The target is a dodecin domain-containing protein from Roseobacteraceae: MSMLKVIEVLAESDKSFDDAAQNAVTQASASVRNVKSVYIKEMNAAVENGRITSYRVNAKVSFLLDNQSAG

The starting binder is a nanobody, numbered sequentially along its chain: QVQLQESGGGLVQAGGSLRLSCAASGRTSSLKAMGWFRQAPGKEREFVAAITLRHGFTYDADSVKGRFAISRDNAKNTVYLQMNSLKPEDTAVYYCAAIRSLFGYLEESYYDYWGQGTQVTVSS

Structure prediction before any mutation:
Amino acid sequence: MSMLKVIEVLAESDKSFDDAAQNAVTQASASVRNVKSVYIKEMNAAVENGRITSYRVNAKVSFLLDNQSAG
Amino acid sequence: QVQLQESGGGLVQAGGSLRLSCAASGRTSSLKAMGWFRQAPGKEREFVAAITLRHGFTYDADSVKGRFAISRDNAKNTVYLQMNSLKPEDTAVYYCAAIRSLFGYLEESYYDYWGQGTQVTVSS
């Protein structure tokens, strides 16, 4: 039996929201195994002088807990 | 290899304001965010606010949103928590904490470094 766990992650990018979302998955994959999905909770961007200068996503990342680690 | 030192706690009347500071020293280049947690007597420690060190994005817990504001001074490796409109329920020991990843930034168990805490007491 596998359990799905969800952890919140902040991710940032100087490039785009798509890149920020990928960074969330990348950070999660460095911390846990079996990442299955990312759910974008919020998107925010910093603005200076009328231009977007950075991108943030608050994301929920799901992953399967390894309950077969007995082998 | 990172030390965190809080200051600015004390006794304040309800409706008042207080500003907490947390100075980071040591190998701070590995840090991705700093934040504040608090623990009231007889309760579990809870998240209050965090700020990212690269871009300065903030996240506040619902219980303090609109009343508390986290900010930073990167030149001094220091974060601040401005606490306004304080209520007796804000009475707690406030802990500064730092994390090397933005994964799990709301979860105290993911924070790598912790200060010793500073007492905030709000009287009615």

All structures and effects described here come from computation, and none has been measured in an experiment.

The first variant has asparagine in place of Phe57 in the binder's CDR2 and tyrosine in place of Leu102 in CDR3. Phe57 lies against the target's Glu12, Ala46, Ser54, Tyr55 and Arg56. Leu102 rests on target Leu10 and makes backbone hydrogen bonds with Leu10 and Gln27. As long as these swaps are included, the binder is predicted to underperform the starting design, which remains the reference. No reliable binding pose emerges, and either swap could be responsible.

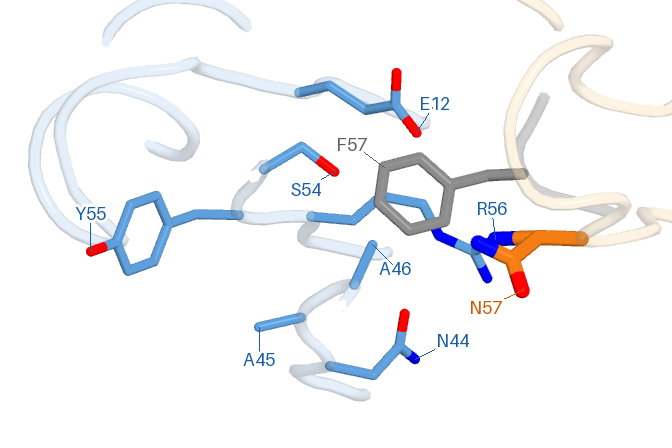
Asparagine in place of Phe57 near target Glu12, Ala46 and Arg56, with the old side chain gray, the new one orange and target residues blue. Throughout, dashed lines are the polar contacts of just the one model drawn; some don't hold up in repeat predictions, and the text doesn't count them.

The next variant puts tryptophan in place of Phe57, on that same patch, and asparagine in place of Ser101, a CDR3 residue that only grazes the target's Gln27 and Ser31. Due to this pair, the modelled interaction is reinforced, and the variant becomes the reference. Trp57 gives up target Ser54 but reaches Asn44 and Ala45, while Asn101 hydrogen-bonds to Ser31 and the Gln27 backbone. The binder's Phe103 also gains contact with target Val61, and its Tyr105 a hydrogen bond to target Asn58. Both the broader ring and the longer polar side chain plausibly help, but their shares cannot be separated.

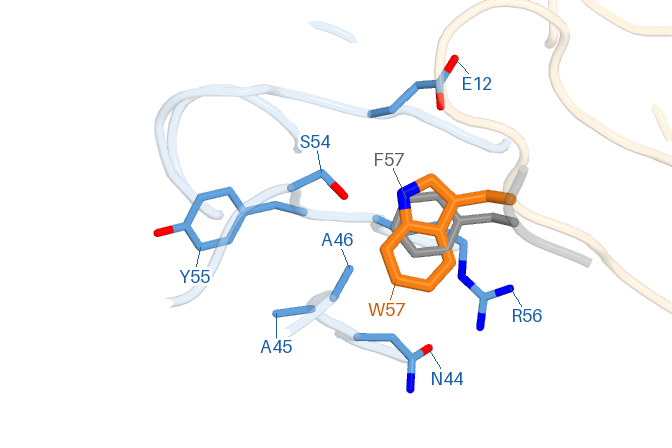
Tryptophan in place of Phe57, with target Glu12, Asn44, Ala45, Ala46 and Arg56.

Isoleucine in place of Leu102 changes only the shape of the side chain lying on target Leu10. For this variant, the interface is predicted to bind far worse, and no dependable pose is found. Isoleucine branches right beside the backbone, which may disturb the main-chain hydrogen bonds made here.

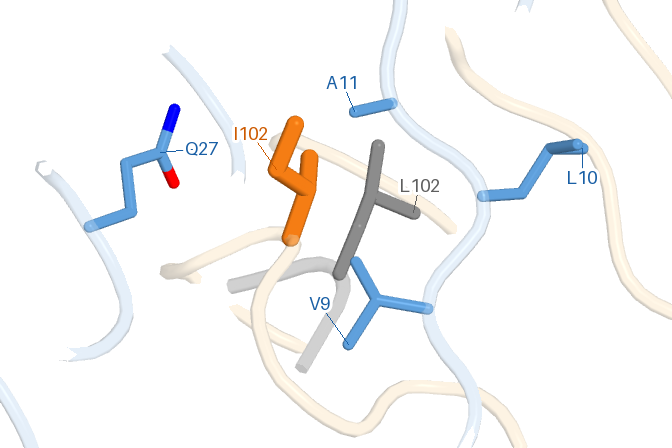
Isoleucine in place of Leu102, with target Val9, Leu10 and Gln27.

Lysine in place of Arg54 alters a CDR2 residue that forms a salt bridge with the target's Asp14. Going by the calculations, the swap appears to be neutral, and it is not kept. Lys54 loses the bridge and merely brushes target Glu12, which suggests that this particular bridge contributes little.

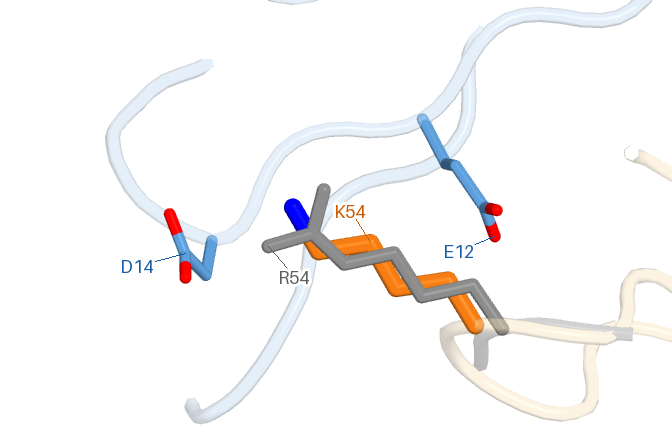
Lysine in place of Arg54, with target Glu12 and Asp14.

Methionine in place of Asn101 replaces the amide that hydrogen-bonds to Gln27 and Ser31 on the target's helix. With this swap included, the binder is expected to fall far short of the reference, and it cannot be placed with confidence. Methionine is longer and has no hydrogen-bond donor in its side chain, so it probably suits this polar spot poorly.

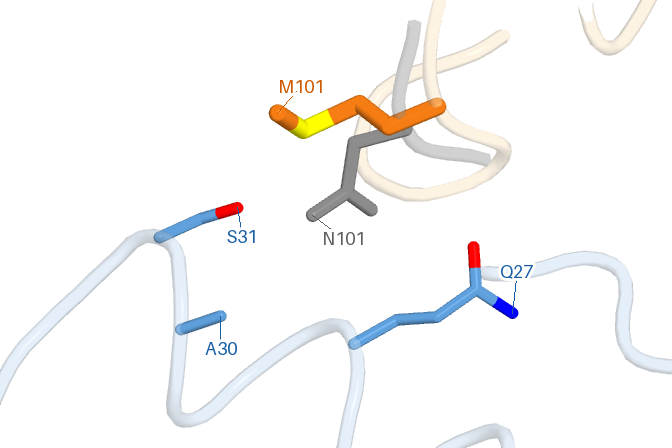
Methionine in place of Asn101, with target Gln27, Ala30 and Ser31.

Another variant combines histidine in place of Leu102, the contact with target Leu10 and Gln27, with isoleucine in place of Glu107, a CDR3 residue that just skims target Ile7. Due to these swaps, the predicted interaction is severely undermined. The pose is uncertain, and although a polar ring seems a poor partner for Leu10, neither swap can be singled out.

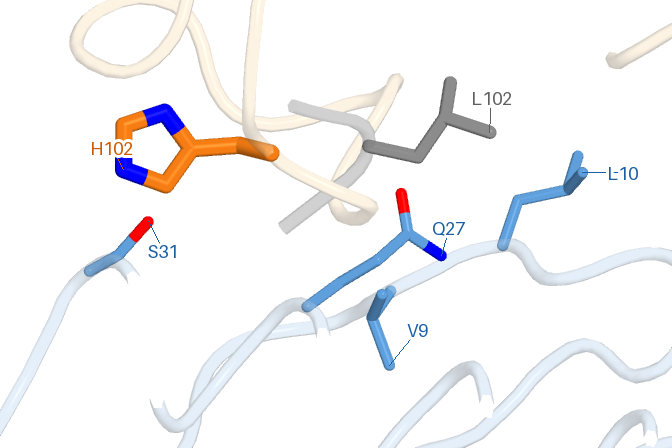
Histidine in place of Leu102, laid onto the earlier design's pose, with target Val9, Leu10, Gln27 and Ser31.

Next come phenylalanine in place of Tyr59 and asparagine in place of Gly104. Tyr59, in CDR2, lightly touches the target's Leu10, Lys41 and Asn58, while Gly104, in CDR3, hydrogen-bonds backbone to backbone with target Glu8. For this variant, computed binding is much worse, with no trustworthy pose. A side chain at 104 may crowd the closely paired backbones, though the swap at 59 could also contribute.

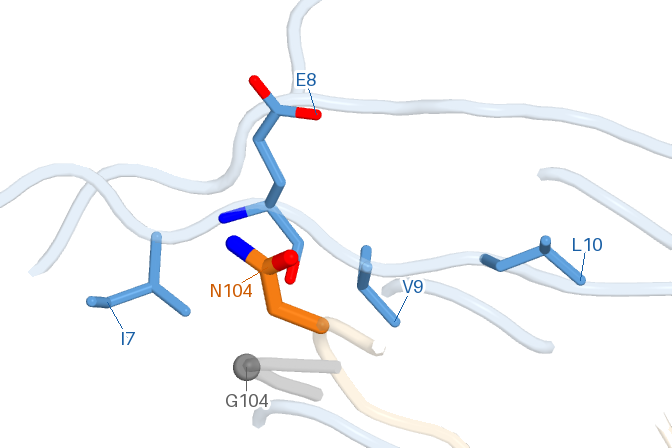
Asparagine in place of Gly104, laid onto the earlier design's pose, with target Ile7, Glu8, Val9 and Leu10.

Lysine in place of His55 changes a CDR2 residue that hydrogen-bonds to the target's Glu12 and Asp14 and lies against Ser54. In the model, the swap appears to boost binding, and this variant becomes the reference. Lys55 leans on Glu12 and forms a salt bridge with Asp14. Elsewhere, the binder's Tyr59 gains a hydrogen bond to target Lys41, and its Asn101 sits less snugly on Gln27. A full positive charge probably suits this acidic patch better than a mostly neutral histidine.

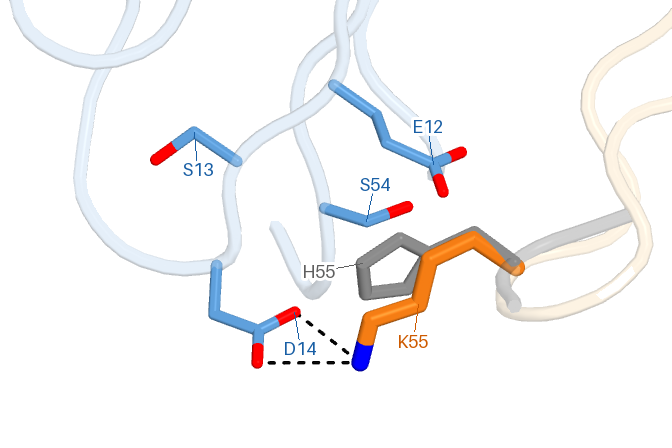
Lysine in place of His55, with target Glu12, Ser13, Asp14 and Ser54.

Leucine in place of Phe103 alters the CDR3 residue nestled between the target's helix and strands, among Ile7, Val9, Ala28, Ser31, Val32, Val61 and Phe63. As long as leucine is there, the binder is predicted to underperform the reference by a wide margin. Leu103 reaches only Ile7, Val9 and Ala28. It is still hydrophobic, but apparently too small to fill the pocket.

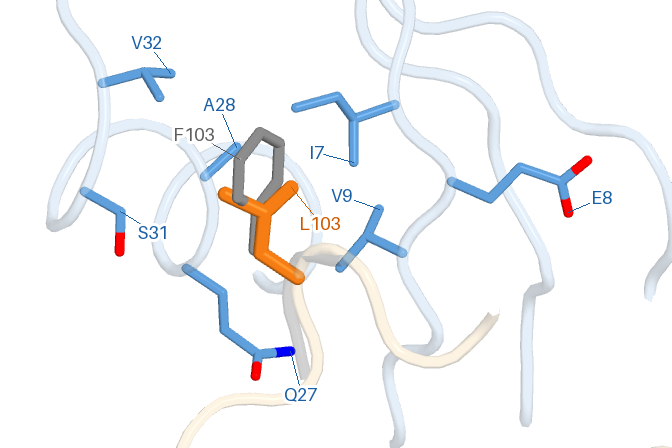
Leucine in place of Phe103, with target Ile7, Val9, Ala28, Ser31 and Val32.

The following variant has asparagine in place of both Arg54 and Leu102. In the current reference, Arg54 only grazes target Glu12, while Leu102 still holds Leu10 and Gln27. Due to the two swaps, the modelled interaction is greatly weakened, and no convincing pose remains. Position 102 is the likelier cause, given its closer contacts and its sensitivity to isoleucine, but this variant does not isolate it.

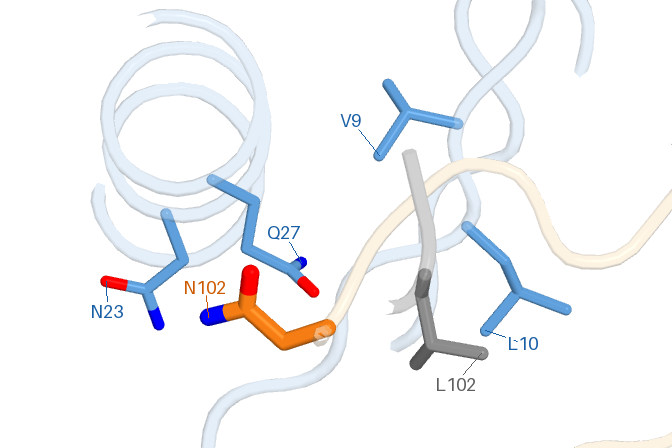
Asparagine in place of Leu102, laid onto the earlier design's pose, with target Val9, Leu10, Asn23 and Gln27.

Phenylalanine in place of Tyr59 is now paired with valine in place of Leu102. Tyr59 hydrogen-bonds to target Lys41 and rests on Asn58, and Leu102 pairs its backbone with that of Leu10. For this variant, the interface is predicted to bind worse. Phe59 keeps Asn58 but lacks the hydroxyl for Lys41. Val102, branched like isoleucine, keeps its contact with Leu10 and its bond to Gln27 but loses the backbone pairing. These losses seem to outweigh a new salt bridge from binder Arg54 to target Glu12 and a new contact from binder Lys55 to target Ser54.

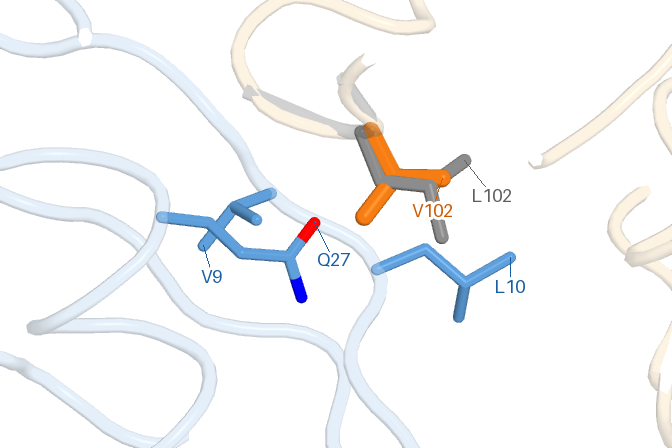
Valine in place of Leu102, with target Val9, Leu10 and Gln27.

Arginine in place of Tyr110 replaces a CDR3 ring that lies against the target's Ile7. By the calculations, the swap appears to compromise binding heavily. Arg110 makes only glancing contact with target Ile7, Ser31 and Val32. A flexible, charged side chain is probably a poor cover for this largely nonpolar surface.

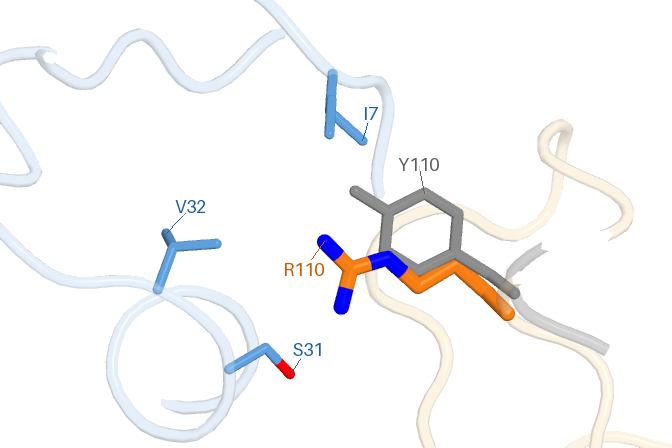
Arginine in place of Tyr110, with target Ile7, Ser31 and Val32.

Lysine in place of Asn101 returns to the residue bonded to target Ser31 and the Gln27 backbone. With lysine included, the binder is expected to underperform the reference. Lys101 keeps the hydrogen bond to Ser31 but loses the one to Gln27. Unlike methionine it can donate hydrogen bonds, yet a compact amide seems better placed to serve both partners.

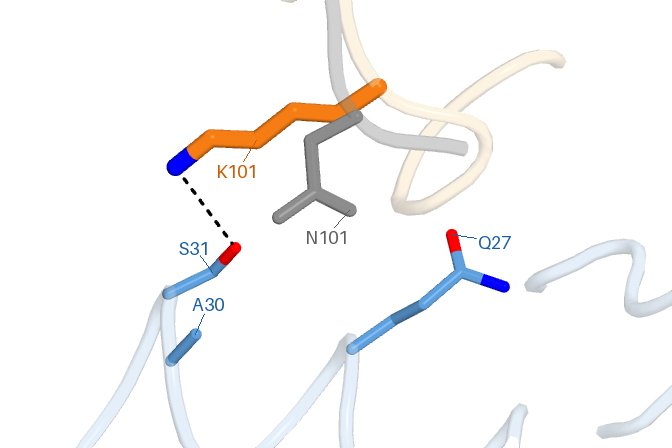
Lysine in place of Asn101, with target Gln27, Ala30 and Ser31.

Aspartate in place of Glu107 shortens an acidic side chain that scarcely meets target Ile7. Due to this swap, the computed interaction is undermined. Asp107 skims Ile7 just as glutamate does, so the contacts do not explain the loss.

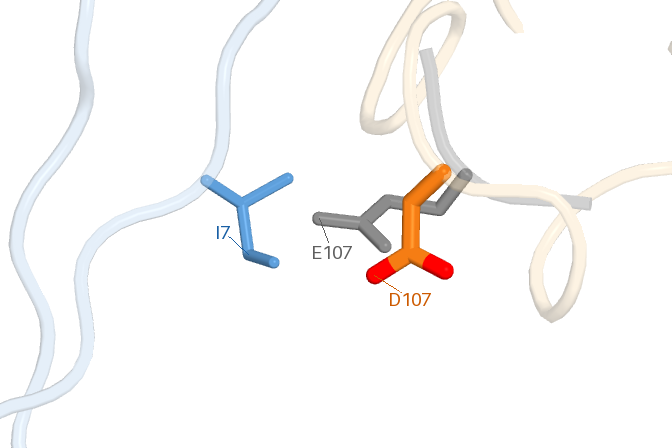
Aspartate in place of Glu107, with target Ile7.

Tyrosine in place of Gly104 adds a large ring where the binder's backbone pairs with target Glu8. For this variant, predicted binding is far worse, and no reliable pose is found. As with the variant carrying asparagine here, there may be no room for a side chain, or the loop may need a backbone shape that glycine adopts most easily.

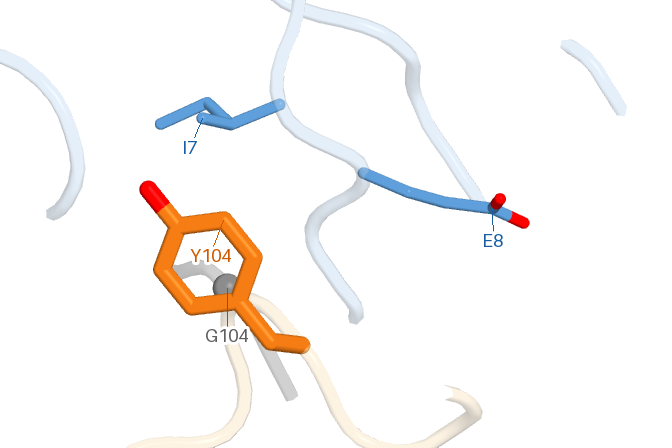
Tyrosine in place of Gly104, with target Ile7 and Glu8.

Glutamate in place of Leu102 puts a charge on the residue that lies on target Leu10 and bonds to Gln27. In the model, the swap appears to compromise binding severely, leaving the pose uncertain. Pressing a carboxylate against a nonpolar neighbor is likely to be costly, and the variants here together suggest that both leucine's greasiness and its shape matter.

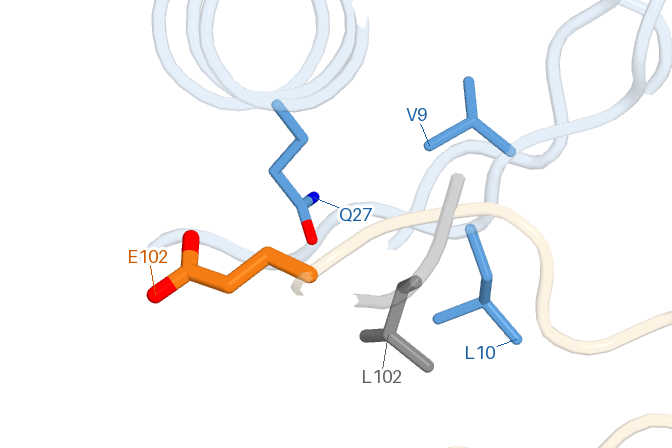
Glutamate in place of Leu102, laid onto the earlier design's pose, with target Val9, Leu10 and Gln27.

Leucine in place of Thr52 changes a CDR2 residue that both touches and hydrogen-bonds to the target's Glu12. As long as this swap is included, the binder is predicted to outbind the reference, so it is kept. Leu52 stays against Glu12 without the hydrogen bond, and binder Arg54 gains a salt bridge to that glutamate. However, Lys55 loses contact with Glu12, Tyr59 its bond to Lys41, and Leu102 its backbone pairing with Leu10. Leucine may cover the glutamate's stem while leaving its charged tip to arginine, but such mixed changes only partly explain the gain.

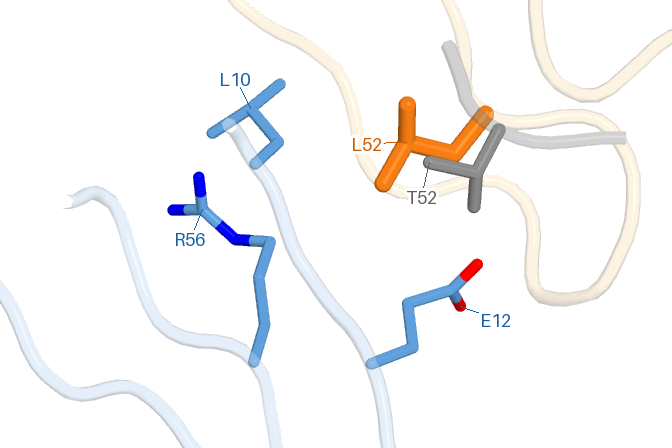
Leucine in place of Thr52, with target Leu10, Glu12 and Arg56.

The best design overall carries Leu52, Lys55, Trp57 and Asn101. It is predicted to bind far better than the starting nanobody, and its interface is modelled with confidence.

Its sequence is: QVQLQESGGGLVQAGGSLRLSCAASGRTSSLKAMGWFRQAPGKEREFVAAILLRKGWTYDADSVKGRFAISRDNAKNTVYLQMNSLKPEDTAVYYCAAIRNLFGYLEESYYDYWGQGTQVTVSS

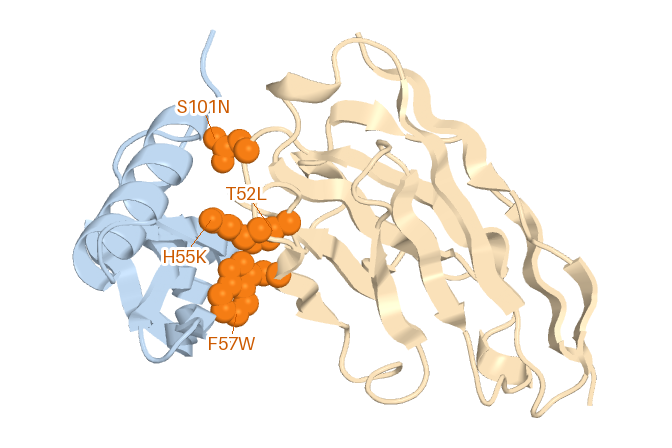
The whole final complex, with the target pale blue, the binder pale orange and the side chains that differ from the start as orange spheres.

For this target, the predictions favor a CDR3 that fits closely along the strand from Ile7 to Leu10 and against the neighboring helix. That means a large aromatic side chain at binder position 103 to fill the hydrophobic pocket, leucine at 102 against target Leu10, and glycine at 104 for backbone pairing with target Glu8. A short amide at 101 suits the target's Gln27 and Ser31, while the binder's Tyr105 and Leu106 lie along the strand. In CDR2, the predictions favor positive charge at 55 facing target Asp14, supported by Arg54, and leucine at 52 against target Glu12. A broad ring at 57, adopted together with Asn101, spans the target's Glu12, Asn44 to Ala46, and Arg56.

The predictions argue against shrinking Phe103, adding a side chain at 104, putting a long side chain at 101, or replacing Leu102, even with its isomer. They also favor keeping Tyr110 and Glu107, although neither makes substantial contact with the target in the final model.